Student: The target is the type III restriction-modification system EcoPI enzyme mod, from Campylobacter.

Target sequence: MTALLTTFAVYDGIKLTDEPKRVDLEGYEGYYAQKKLYLINENFNGKNLKALVEKIDSDKEFAPEKIVIYEPSFESSRWRELDEVIKNYANKKNLQISLIARH

Starting nanobody, numbered sequentially along the chain: EVQLVESGGGLVQPGGSLRLSCTASGMIYNIKTMGWYRQAPGNQRELAATISGGGSTNYADSVKGRFTISRDKNTVYLQMNSLKPEDTAVYYCHLLLREGPNVEHEYWGQGTQVTVSS

Backbone model:
Amino acid sequence: MTALLTTFAVYDGIKLTDEPKRVDLEGYEGYYAQKKLYLINENFNGKNLKALVEKIDSDKEFAPEKIVIYEPSFESSRWRELDEVIKNYANKKNLQISLIARH
Amino acid sequence: EVQLVESGGGLVQPGGSLRLSCTASGMIYNIKTMGWYRQAPGNQRELAATISGGGSTNYADSVKGRFTISRDKNTVYLQMNSLKPEDTAVYYCHLLLREGPNVEHEYWGQGTQVTVSS
Repeated sequence: MTALLTTFAVYDGIKLTDEPKRVDLEGYEGYYAQKKLYLINENFNGKNLKALVEKIDSDKEFAPEKIVIYEPSFESSRWRELDEVIKNYANKKNLQISLIARH
Repeated sequence: EVQLVESGGGLVQPGGSLRLSCTASGMIYNIKTMGWYRQAPGNQRELAATISGGGSTNYADSVKGRFTISRDKNTVYLQMNSLKPEDTAVYYCHLLLREGPNVEHEYWGQGTQVTVSS
């Protein structure tokens, strides 16, 4: 877990001394830094997705421009749902949020 | 599944040349960019060069005029001339595939070592 997050942070040029902040999404732990949200853990579900949208909507300090998922941790139907929900939300709010499926 | 296979690294004297290649195999569609990032010991990974699906290139300032990126279908090449000790790093092939307007799939190679030393 920690090793994978470190690897992703290195890929994105995030210094290890500025490690991503933990973000709780109704029991699912994401990681946030430099407007990038990392979803690398297994078992992301619809409750977590709802919490994600609510946090973006309510927390001014949480404004991801990219959502990076670790593709092997997600069932295909689950990350497709994430894509659709985030796309619709971003369009409604006139935001730019990209999804990166990192393999 | 998509795989990136890199080759061409090695040991070379300052002023020398190397040519890196990387072939993407599997179902390759809608290439946004292919390219090379590099990482020296103790440093963050940095862009060296990228080429878009349409052929537009982008280079780090530190390699402009010395490195040339090119692509033939699913194979990307990096011609590295006038190599300096500062170019010593592991070079990673990078592939971005576009799926629709908001989704990208990202792949990294295993890396190939380039060492510039007398």

Every structure and outcome discussed here is a computational prediction, not a measurement.

What do E99K, N102F and V103I in the binder's CDR3 do?

Tutor: The variant ranks higher and becomes the incumbent. Asn102 made a backbone hydrogen bond with target Leu99; Phe102 instead packs against target Ile86, Lys87, Ile97 and Leu99. Ile103 keeps valine's contacts and adds target Ile69 and Ala101, and both new backbones hydrogen-bond to target Asp83. Better coverage of this largely hydrophobic surface plausibly outweighs the lost salt bridge from Glu99 to target Arg80, though no substitution is tested alone.

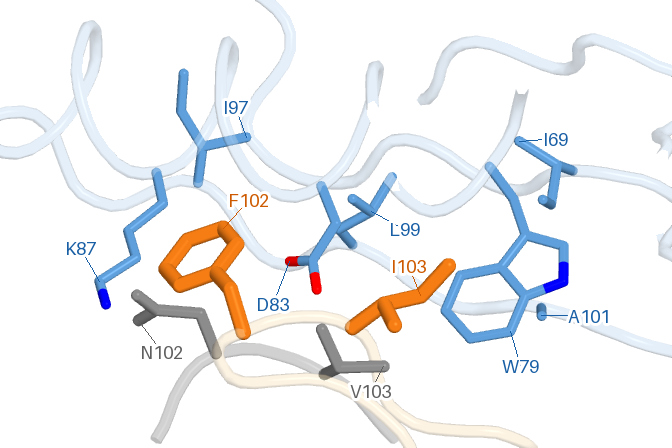
V103I and N102F near target Ile69, Trp79, Asp83 and Leu99, with old side chains gray, new ones orange and target residues blue. Dashes in these pictures mark polar contacts in a single prediction; some don't hold up in repeat predictions, and the text doesn't count them.

Student: What about K99E, F102H and E104L?

Tutor: This ranks far lower, with no reliable pose. Histidine is more polar than the phenylalanine that lay against target Ile86 and Ile97, which may matter, but the other substitutions cloud the cause.

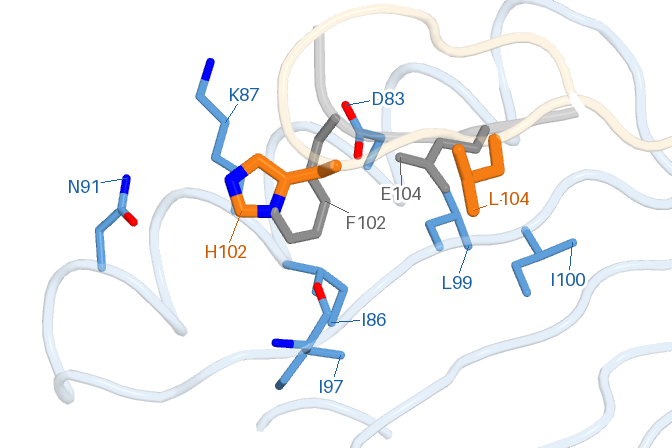
F102H and E104L beside target Ile86, Ile97, Leu99 and Ile100.

Student: And F102D with H105F?

Tutor: It ranks about level, so the incumbent stays. Asp102 keeps the backbone bond to target Asp83 and touches target Lys87, but gives up the hydrophobic contacts and brings a like charge near Asp83. Phe105 packs on target Glu71, Trp79 and Ala101, losing histidine's hydrogen bond to Glu71. The effects may offset each other; evidently position 102 need not always be aromatic.

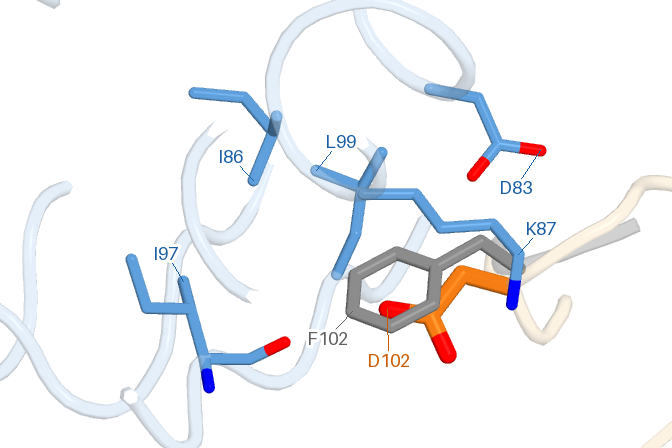
F102D among target Asp83, Ile86, Lys87 and Leu99.

Student: How do G100R, F102Y and E104M fare?

Tutor: They rank lower. Tyr102 contacts target Asp83 and Lys87 but no longer Ile86, Ile97 or Leu99, perhaps because its hydroxyl suits that nonpolar patch poorly. Arg100, like glycine, only grazes target Asp83. Met104 keeps the backbone bonds to target Leu99 and Ala101 and adds contact with Ile100.

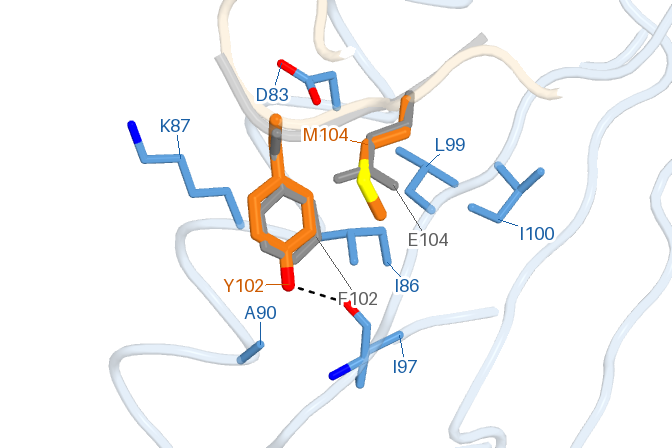
F102Y and E104M near target Asp83, Lys87, Leu99 and Ile100.

Student: Suppose we take G100S, F102L and E106N.

Tutor: That variant ranks far lower and has no trustworthy placement. It removes the Phe102 ring and the charge that let Glu106 form a salt bridge with target Arg102. Either loss could contribute, as could replacing the flexible Gly100.

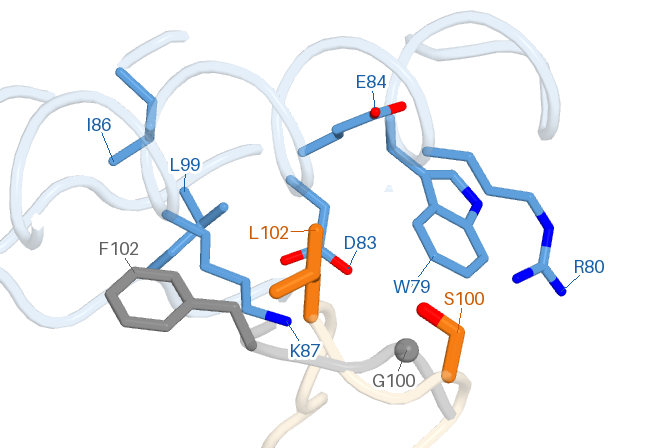
F102L and G100S laid onto the earlier design's pose, near target Trp79, Asp83 and Ile86.

Student: What happens with F102T and I103S?

Tutor: The pair ranks far lower, without a dependable pose. Small polar side chains replace the residues covering target Ile69, Trp79, Ile86 and Leu99, so I infer that too little hydrophobic surface remains to seat the loop.

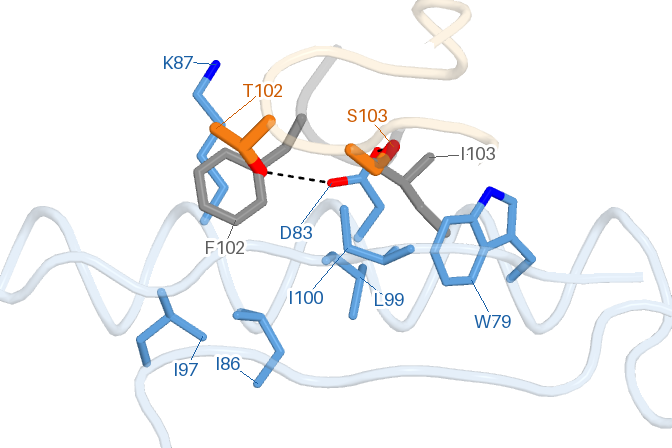
I103S and F102T facing target Trp79, Ile86, Ile97 and Leu99.

Student: And P101V with H105S?

Tutor: This ranks far higher and is the new incumbent. Pro101 rested on target Asp83; valine, which has the backbone NH that proline lacks, hydrogen-bonds to it and packs on target Lys87. Ser105 gives up histidine's contacts with target Glu71 and Trp79, while binder Lys99 now forms a salt bridge with Glu71 and packs on Trp79 and Ala101. The smaller serine may make room for the lysine, but the credit cannot be divided.

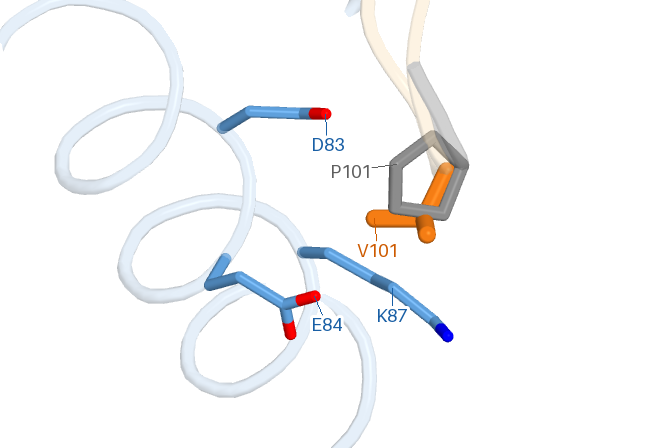
P101V beside target Asp83, Glu84 and Lys87.

Student: What do E104Y and E106D bring?

Tutor: A higher rank, and both carry forward. Tyr104 keeps the same backbone bonds to target Leu99 and Ala101. The shorter Asp106 retains the salt bridge with target Arg102 without sitting close to target Asp12, as glutamate did. Easing that repulsion may help. Meanwhile, binder Gln44 gains contact with target Lys15, and binder Tyr107 stops packing on target His103.

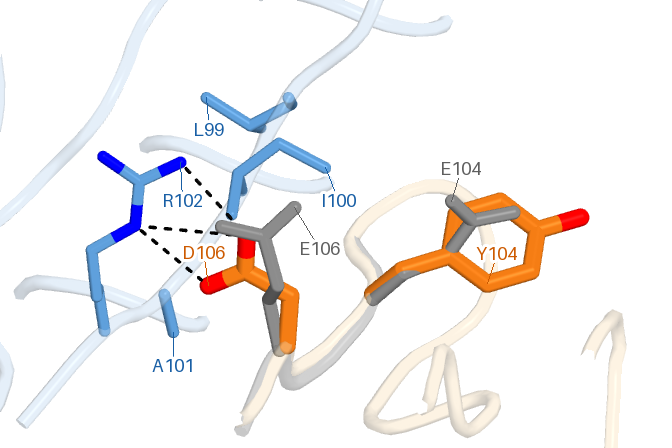
E106D and E104Y along target Leu99, Ile100, Ala101 and Arg102.

Student: How about F102Q, I103V and D106Q?

Tutor: Together they rank far lower, and no convincing pose emerges. The binder loses its ring against target Ile86, some bulk against Trp79 and its charge opposite Arg102, so the blame could be shared.

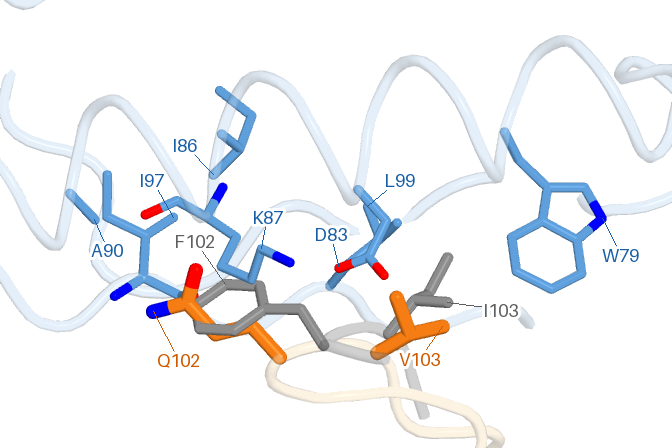
F102Q and I103V near target Trp79, Ile86, Ile97 and Leu99.

Student: And I103V with D106E?

Tutor: Again the rank is far lower, with an uncertain pose. Both residues were in the starting design, so neither is forbidden in itself. Valine may fill the space by target Trp79 and Leu99 less well, and glutamate may approach target Asp12 again, but the contacts don't explain so large a drop.

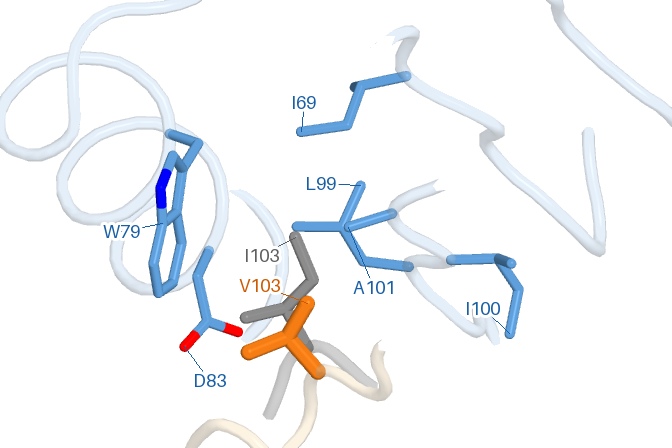
I103V among target Ile69, Trp79, Leu99 and Ala101.

Student: What comes of Y104L and S105D?

Tutor: The variant ranks lower. Leu104 preserves the backbone bonds and adds packing on target Ile100. Asp105 only brushes target Ala101 and His103, yet puts a negative charge where serine lay near target Glu71. Repulsion is a possible cause, though no such clash is seen directly.

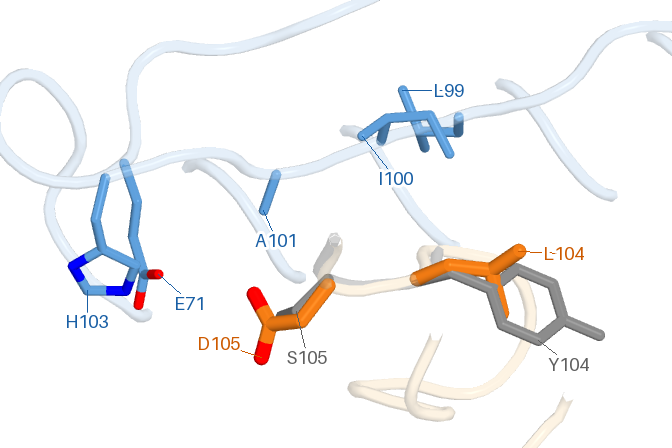
Y104L and S105D near target Glu71, Ile100, Ala101 and His103.

Student: What about N30G and T33E in CDR1, along with Y104S?

Tutor: These rank higher, making this variant the incumbent. Neither CDR1 position touches the target consistently, before or after, and Ser104 makes the same backbone bonds to target Leu99 and Ala101 as tyrosine. The contacts leave the gain unexplained, but suggest that position 104 needs no large side chain.

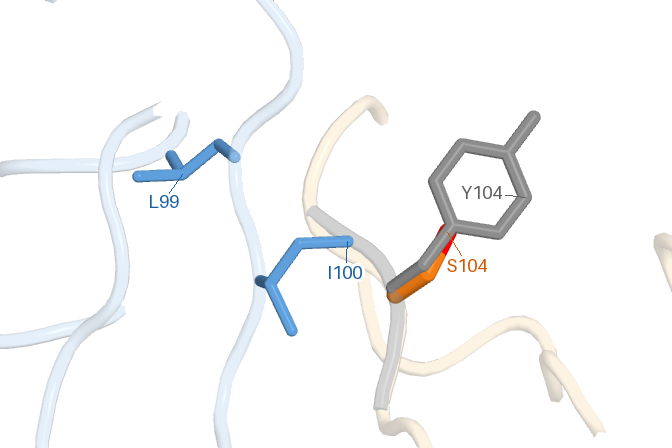
Y104S next to target Leu99 and Ile100.

Student: And I103V with D106A?

Tutor: That ranks far lower, lacking a credible pose. Alanine cannot form the salt bridge with target Arg102, and valine trims a side chain that reached target Ile69. Both changes plausibly loosen the loop's predicted hold.

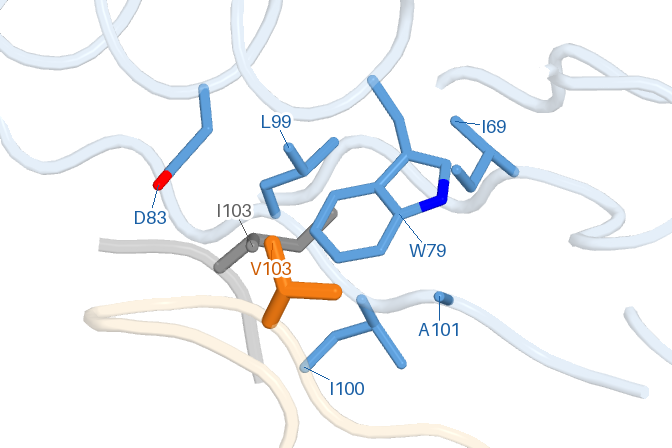
I103V facing target Ile69, Trp79, Leu99 and Ile100.

Student: Where do F102A, S104G and D106N land?

Tutor: They rank far lower, and the binder has no settled position. Alanine removes the ring's packing around target Ile86, and asparagine removes the charge facing target Arg102. Glycine may also make the stretch paired with target Leu99 and Ala101 too flexible.

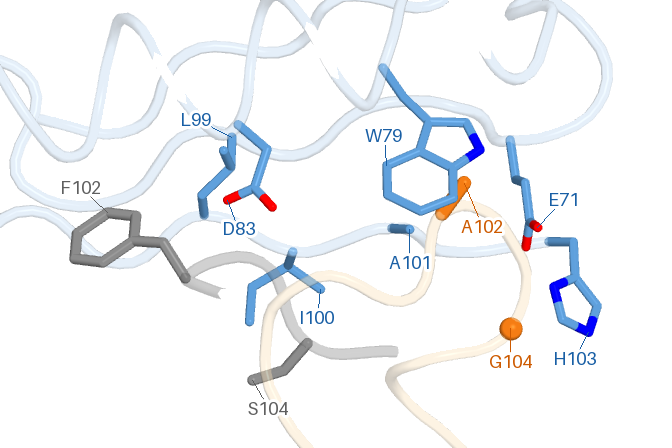
F102A and S104G laid onto the earlier design's pose, near target Asp83, Leu99 and Ala101.

Student: What of I103V, S105F and D106E?

Tutor: This variant ranks far lower, though it does have a pose. Val103 loses target Ile69, while Glu106 keeps the salt bridge with target Arg102. Phe105 packs on target Glu71, Trp79 and Ala101, and binder Lys99 loses its Glu71 salt bridge and Trp79 contact. The ring seems to compete with lysine for that space. Still, I103V with D106E dropped far without it, so it cannot take all the blame.

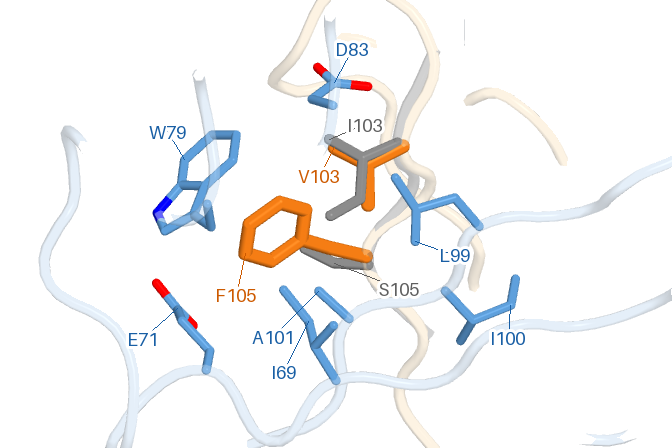
I103V and S105F near target Ile69, Glu71, Trp79 and Ala101.

Student: And G100W with F102L?

Tutor: The result ranks far lower. Where glycine made only glancing contact, Trp100 packs on target Trp79, Arg80 and Asp83 and hydrogen-bonds to Glu84. However, Leu102 misses target Ile97, binder Lys99 stops packing on target Glu71, and binder Asp106 loses its backbone bond to target Ala101. The new contacts may come at the price of shifting the loop.

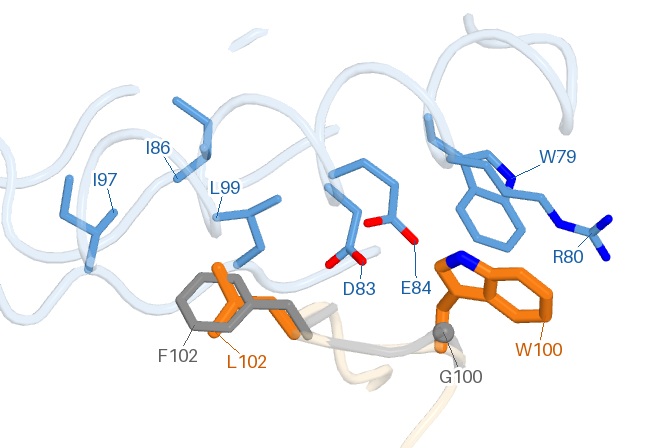
F102L and G100W near target Trp79, Arg80, Glu84 and Ile86.

Student: Which design is best overall?

Tutor: The incumbent that gained N30G, T33E and Y104S. It ranks far higher than the start, and its predicted interface is confident. Altogether it carries N30G, T33E, E99K, P101V, N102F, V103I, E104S, H105S and E106D.

Its sequence is: EVQLVESGGGLVQPGGSLRLSCTASGMIYGIKEMGWYRQAPGNQRELAATISGGGSTNYADSVKGRFTISRDKNTVYLQMNSLKPEDTAVYYCHLLLRKGVFISSDYWGQGTQVTVSS

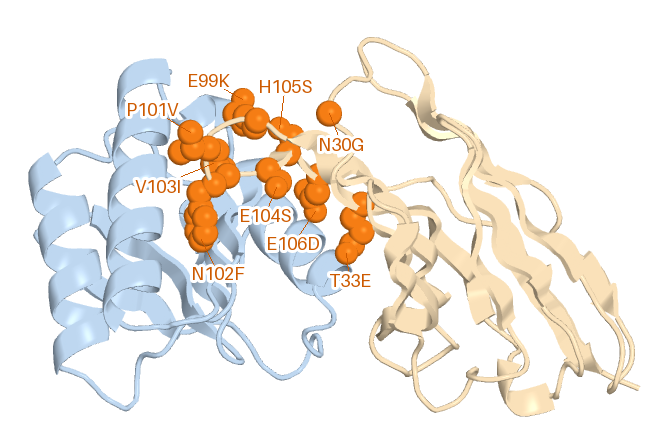
The whole final complex, with the target pale blue, the binder pale orange and side chains that differ from the start as orange spheres.

Student: So what does this target want from a binder?

Tutor: The predictions favor a CDR3 that pairs with the target's strand through the backbone of binder positions 104 and 106, and fills the hydrophobic surface between that strand and the neighboring helix. Phe102 covers target Ile86, Ile97 and Leu99, while Ile103 covers Ile69, Trp79 and Ala101. The backbone of binder positions 101 to 103 bonds to target Asp83, which argues for valine over proline at 101.

Complementary charges flank this core: binder Lys99 meets target Glu71, apparently helped by a small Ser105, and binder Asp106 meets target Arg102. From the framework, Gln44 contacts target Gly13 and Lys15, while Arg45 and Trp108 pack on target Tyr11.

In the binder, the predictions discourage shrinking Ile103, neutralizing position 106, replacing Gly100, or putting bulk or negative charge at 105 once Lys99 is engaged. Replacing Phe102 gives a tie at best. All these preferences come from combined substitutions, so each is an inference.